Student: The target is NuoE, a subunit of NADH-quinone oxidoreductase from Nitrosomonadales: MLSPQAIEKIDYELTKYPADQRQAAVMSALRIVQTERGWLSNESISEVAQYLGMPEIAAMEVATFYNMYDLSPVGKYKITVCTNISCMLRDSDVIVDHLKSKLGVGFNEVTPDGKFCLKEGECMGCCGGAPLLHVNNTQMHEFLTTEKVDAILEELK

The starting design is an 84-residue minibinder: MVRRLMRHVRYLLEYFKAEGFGDDVDPRVVYRRIRRRVRRFLRRVRREGPDDFDRFEIILLIKRQIREVLREYFPPRIIRMLRI

In silico complex, binder last:
Amino acid sequence: MLSPQAIEKIDYELTKYPADQRQAAVMSALRIVQTERGWLSNESISEVAQYLGMPEIAAMEVATFYNMYDLSPVGKYKITVCTNISCMLRDSDVIVDHLKSKLGVGFNEVTPDGKFCLKEGECMGCCGGAPLLHVNNTQMHEFLTTEKVDAILEELK
Amino acid sequence: MVRRLMRHVRYLLEYFKAEGFGDDVDPRVVYRRIRRRVRRFLRRVRREGPDDFDRFEIILLIKRQIREVLREYFPPRIIRMLRI
């Protein structure tokens, strides 16, 4: 069941569209729910679809098509490492291996304490700063070494 | 395939407009550029043997085409943040 806070935010987004075009807000609605819940379960996607008056299958297609939606639990901190070929040629595989060893998890897995999730990402035009990672899609860290990775993880408590 | 893909592109461009990304960008221009790019790519795949690609590879390559067009109109930070 959508929270009152989520409904308020979704209703605001709906004001940007004609009343008979509620499904146009589907990407905003899914993002609002993901921000509140941390990720999108099938139930969450179904709740959004029902609220917007669109088929559940249609909302699921949107959620799976765009990589901005997390369809499995992500933990408190989502660590995304660029694994594009250009980044791997600059030793990003060393950073990936270090993160897997340090956190004890593979890609798309959450650490047992619920704190970190390791994600794989494609380069978005910034491989010049490889090896690179970002935290929760906001904090970019470039020119990584294993020592820098350890410092970043220590700072994220 | 093209019609379904372009529905997703329309949702994305409507989302960008609602978030205020690129308010000097005409979404109709971007939509047309993406449609042309996707159609050209799919004609190439069809001509060169569609059995050479599985469905997931085709979808990933199409998303790459979309990202390349979007980079012409929107800051890379927006594209990276959304992980399209």

Where do they meet?

Tutor: Binder helix 1 lies against the target's Met27, Val62, Phe65 and Tyr66. Helix 3 reaches target Phe65, Glu122 and Met124, while helix 4 pairs with the backbone of target Asn67 and Met68. All structures and binding effects here are predictions from modelled interfaces, not measurements.

Student: Should I prioritize E14A in helix 1?

Tutor: Yes, predicted binding rises, making this the running best. Alanine keeps the glutamate's backbone hydrogen bond to target Tyr17, and binder Ala18 now packs against that tyrosine. A smaller, uncharged side chain may let the helix settle closer.

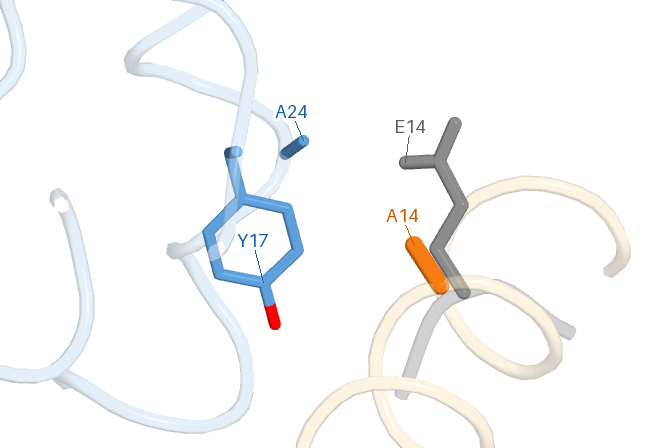
E14A beside target Tyr17 and Ala24, with the old side chain gray, the new one orange and target residues blue. Throughout, dashed lines are the polar contacts of just the one model drawn; a bond that most other predictions lack is treated as absent in the text.

Student: True or false: compared with the running best, R67Y in helix 3 changes binding very little.

Tutor: False; predicted binding deteriorates sharply. Binder Arg67 forms a salt bridge with target Glu122, which neutral tyrosine cannot do. Losing that charge pair may be responsible, though the candidate has no reliable pose to inspect.

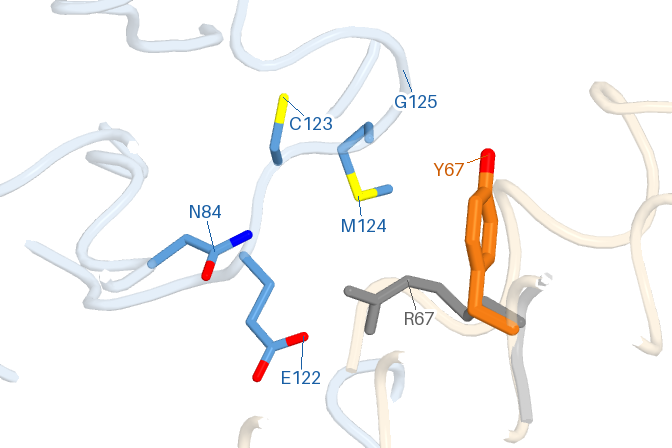
R67Y, overlaid on the earlier pose, near target Glu122, Cys123 and Met124.

Student: Could R4N and H8R in helix 1, with R67H, boost binding?

Tutor: No, they are predicted to reduce it greatly, leaving the pose uncertain. The candidate gives up the arginines that pair with target Glu61 and Glu122, and puts a charge where binder His8 rests against target Val62, Phe65 and Tyr66. Any of these could be costly.

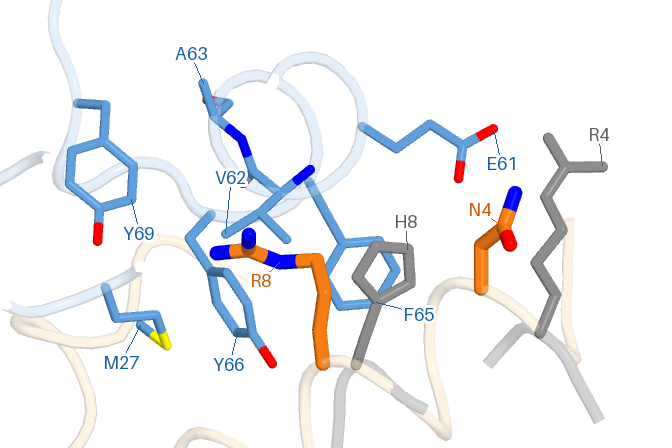
H8R and R4N, overlaid on the earlier pose, near target Glu61, Val62, Phe65 and Tyr66.

Student: Is F56R in helix 3 likely to hurt the interaction?

Tutor: No, it is predicted to help, and it is carried forward. Neither side chain touches the target consistently, so the contacts don't explain the gain.

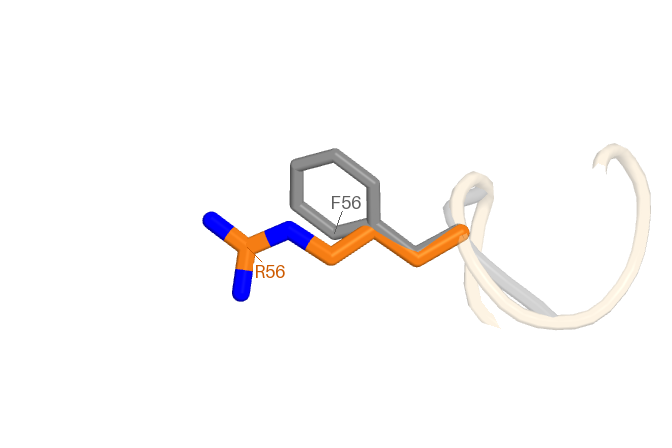
F56R, with the old binder overlaid on the new pose and no target residue close enough to draw.

Student: Does L82V in helix 4 deserve priority?

Tutor: Yes, computed binding rises, so valine stays. Like leucine, it packs against target Met68 and bonds to it backbone to backbone. Valine's branched shape may suit that strand-like pairing, although binder Tyr15 loses its own contact with Met68.

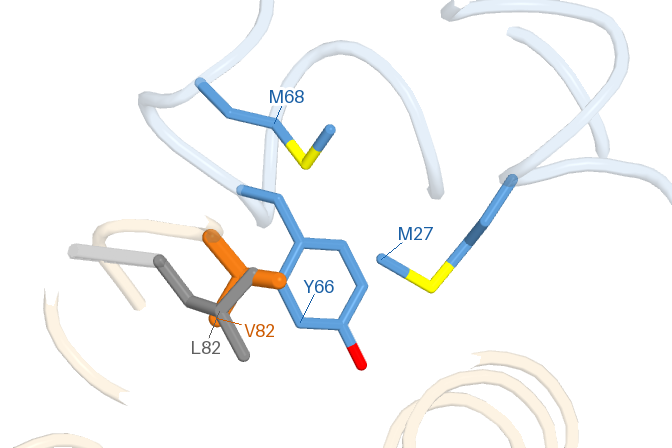
L82V beside target Met27, Tyr66 and Met68.

Student: True or false: V82P makes little difference.

Tutor: False; modelled binding deteriorates, and valine remains. Proline only grazes target Asn67 and Met68, and the backbone bond to Met68 disappears, plausibly because proline has no amide hydrogen to donate. Binder Arg4 also loses its salt bridge to target Glu61.

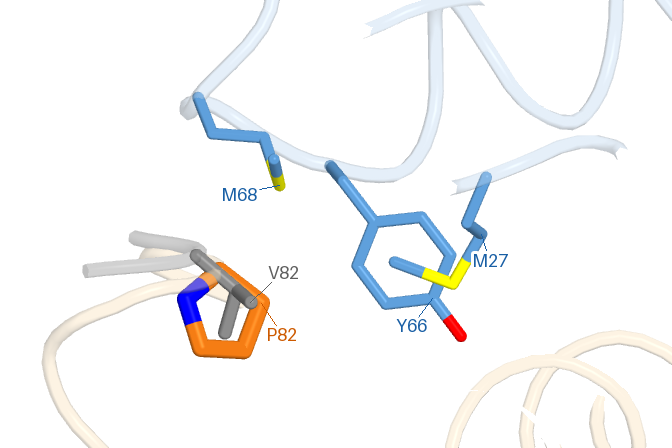
V82P beside target Met27, Tyr66 and Met68.

Student: Could A18M, I66Y and R80M, in helices 1, 3 and 4, strengthen binding?

Tutor: No, predicted binding drops steeply, with no dependable pose. In the running best, Ala18 sits against target Lys16 and Tyr17, Ile66 brushes target Phe65, and Arg80 packs against target Met124. Larger side chains at 18 and 66 may crowd the interface, but the effects cannot be separated.

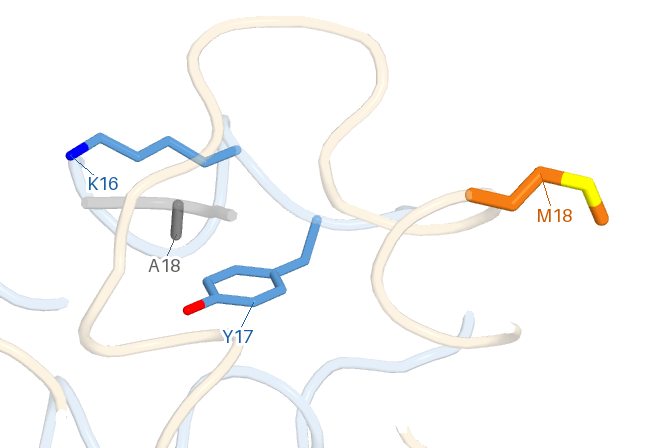
A18M, overlaid on the earlier pose, near target Lys16 and Tyr17.

Student: Would Y11L, A14I, K63Y and V82H together hurt the interaction?

Tutor: Yes, the prediction is much worse, and the binder cannot be placed with confidence. Binder Tyr11 hydrogen-bonds to target Gln23 and covers Ala24, Val26, Met27 and Val62; leucine offers neither its hydroxyl nor its breadth. Binder Lys63, in helix 3, bonds to the backbone of target Phe65. Those losses may matter, as may the added bulk at 14 and 82.

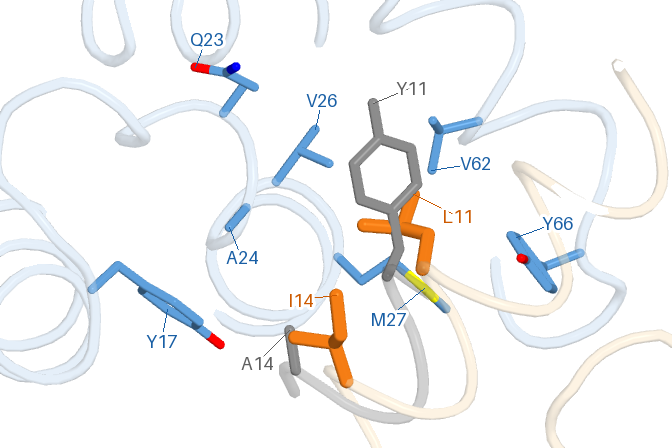
Y11L and A14I near target Tyr17, Gln23, Ala24, Met27 and Val62.

Student: Should I prioritize I79V in helix 4?

Tutor: No, predicted binding falls. Isoleucine just reaches target Met124, whereas the shorter valine makes no lasting contact. Binder Arg71 and Arg83 actually gain contacts with Met124, so the interface gives no clear reason for the decline.

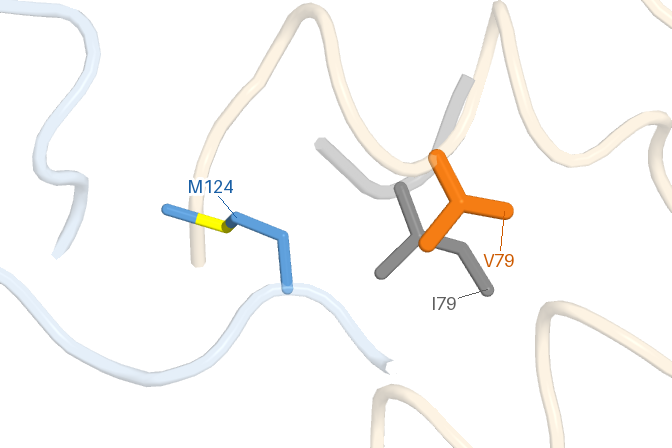
I79V near target Met124.

Student: True or false: L60R and R67Y in helix 3, with R83M in helix 4, leave binding much as it is.

Tutor: False; predicted binding improves, and all three join the running best. Binder Arg60 forms a salt bridge with target Glu122, where leucine had no stable contact. Tyr67 gives up its predecessor's bridge but hydrogen-bonds to the backbone of target Met124. Met83 packs against target Tyr66 and removes a positive charge near target Lys78.

Since R67Y fares badly alone in an earlier background, Arg60 may be compensating by taking over the charge pair, though no candidate isolates that.

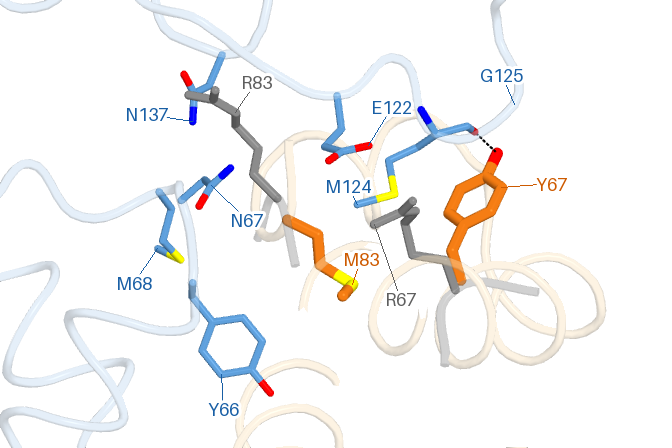
R83M and R67Y near target Tyr66, Asn67, Glu122 and Met124.

Student: Could V9L and L12F in helix 1, with V82I, boost binding?

Tutor: No, they are expected to weaken it severely. Binder residue 9 still skims target Tyr66, and residue 12 still packs against target Met27 and Tyr66. Ile82 keeps the backbone pairing but loses contact with Tyr66, and binder Ile84 leaves target His134. Three larger side chains may overfill this region, though such modest contact changes hardly explain so large a drop.

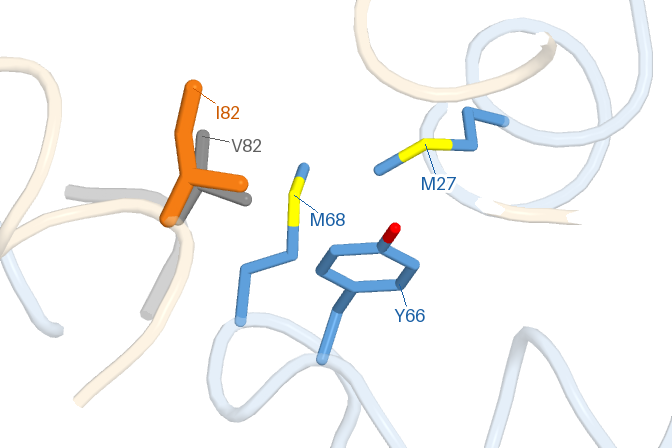
V82I beside target Met27, Tyr66 and Met68.

Student: Is Q65E in helix 3 likely to do harm?

Tutor: No, the predicted interaction stays about the same, and the running best stands. Neither residue engages the target steadily, which may be why the added charge matters little.

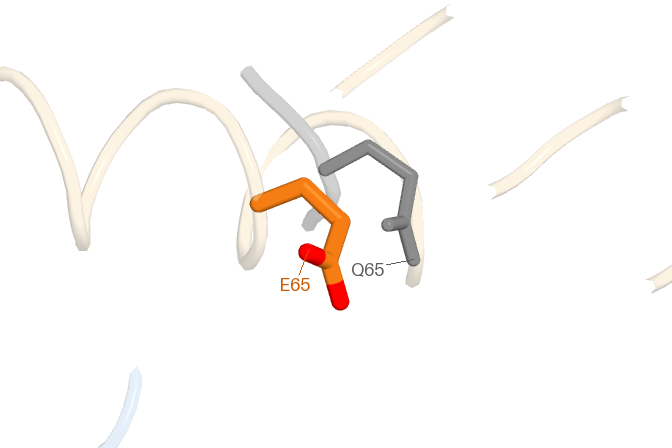
Q65E, with no target residue close enough to draw.

Student: Should H8F be a priority?

Tutor: There is no particular reason; computed binding is essentially unchanged, so histidine stays. Both rings pack against target Glu61, Val62, Phe65 and Tyr66, with the same backbone hydrogen bond to Tyr66. Histidine's polar ring atoms appear dispensable.

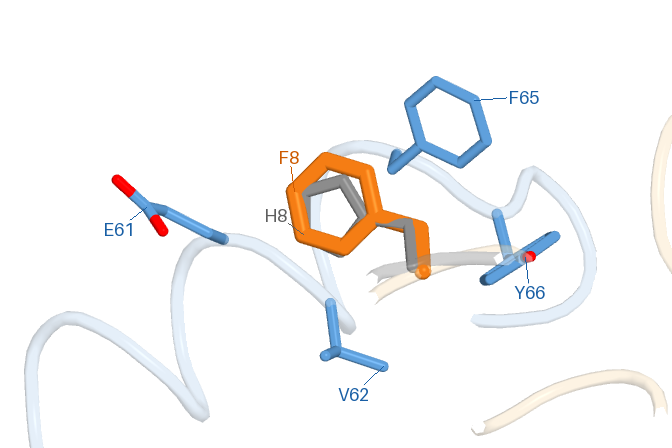
H8F against target Glu61, Val62, Phe65 and Tyr66.

Student: True or false: H8L, E19Q, Y67K and R80M together barely change binding.

Tutor: False; modelled binding improves, and all four are carried forward. Leu8 keeps histidine's contacts. In helix 1, Gln19 trades a salt bridge with target Arg31 for hydrogen bonds to target Glu13 and Ser28, removing a like charge near Glu13. Lys67 still packs against target Met124 but now bonds to the backbone of Glu122, while binder Arg64 regains a salt bridge with that glutamate. Residue 80 shifts from target Cys126 and Met140 to Cys123, Met124 and His134. Better charge matching and nonpolar packing may both contribute, but no single replacement can take the credit.

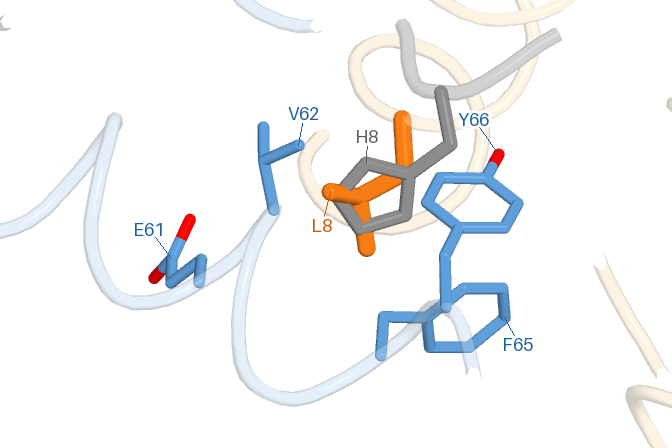
H8L against target Glu61, Val62, Phe65 and Tyr66.

Student: Could R64M in helix 3, M81F in helix 4 and I84V at the tail boost binding?

Tutor: No, predicted binding stays roughly level, so none is kept. Met64 gives up the bridge to target Glu122 and packs against target Cys123 and Gly125, while binder Lys67 picks up a bridge to Glu122. Phe81 packs against target Arg31, Met68 and Asn137, replacing a backbone bond to Asn137. Val84 keeps its backbone pairing with Glu122, but its packing moves from target Thr80, Gly121 and His134 to Cys123 and Met124. The gains and losses may cancel.

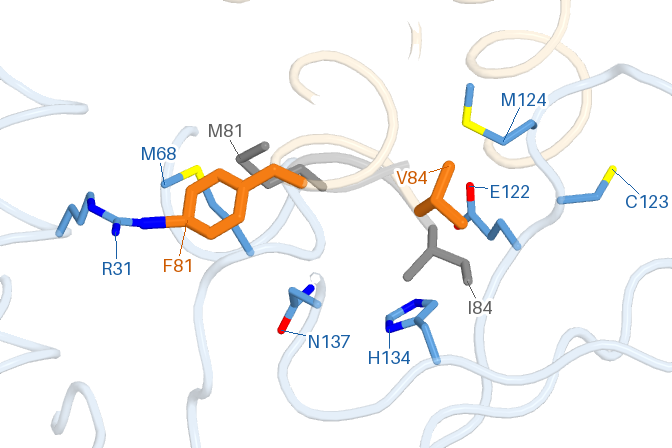
I84V and M81F near target Arg31, Met68, Glu122, Met124, His134 and Asn137.

Student: Which design is best overall?

Tutor: The one carrying H8L, E14A, E19Q, F56R, L60R, R67K, R80M, L82V and R83M. It has a confidently modelled interface and far better predicted binding than the start: MVRRLMRLVRYLLAYFKAQGFGDDVDPRVVYRRIRRRVRRFLRRVRREGPDDFDRREIIRLIKRQIKEVLREYFPPRIIMMVMI

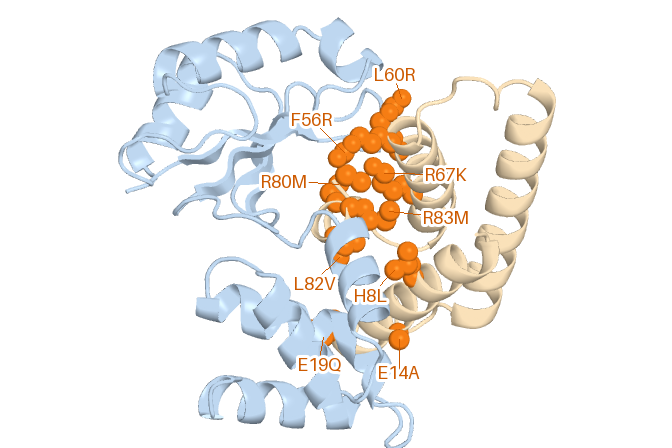
The whole final complex, with the target pale blue, the binder pale orange and side chains that differ from the start as orange spheres.

Student: What does this target want from a binder?

Tutor: The predictions favor nonpolar packing from binder positions 5, 8, 11, 12 and 15 across the target's Met27, Val62, Phe65 and Tyr66 patch, with tyrosines at 11 and 15 also hydrogen-bonding at its edge. Alanine suits position 14, and the best design has alanine at 18 and neutral glutamine at 19.

They also favor positive side chains facing target Glu122, supplied from 60, 64 or 67. Position 82 does best with valine, pairing with the backbone of target Asn67 and Met68, among nonpolar residues at 80, 83 and 84.

The predictions argue against proline at 82, shortening Ile79, and removing Arg67 without a substitute partner for Glu122. Enlarging several interface residues at once also calls for caution, though that evidence comes only from combined replacements.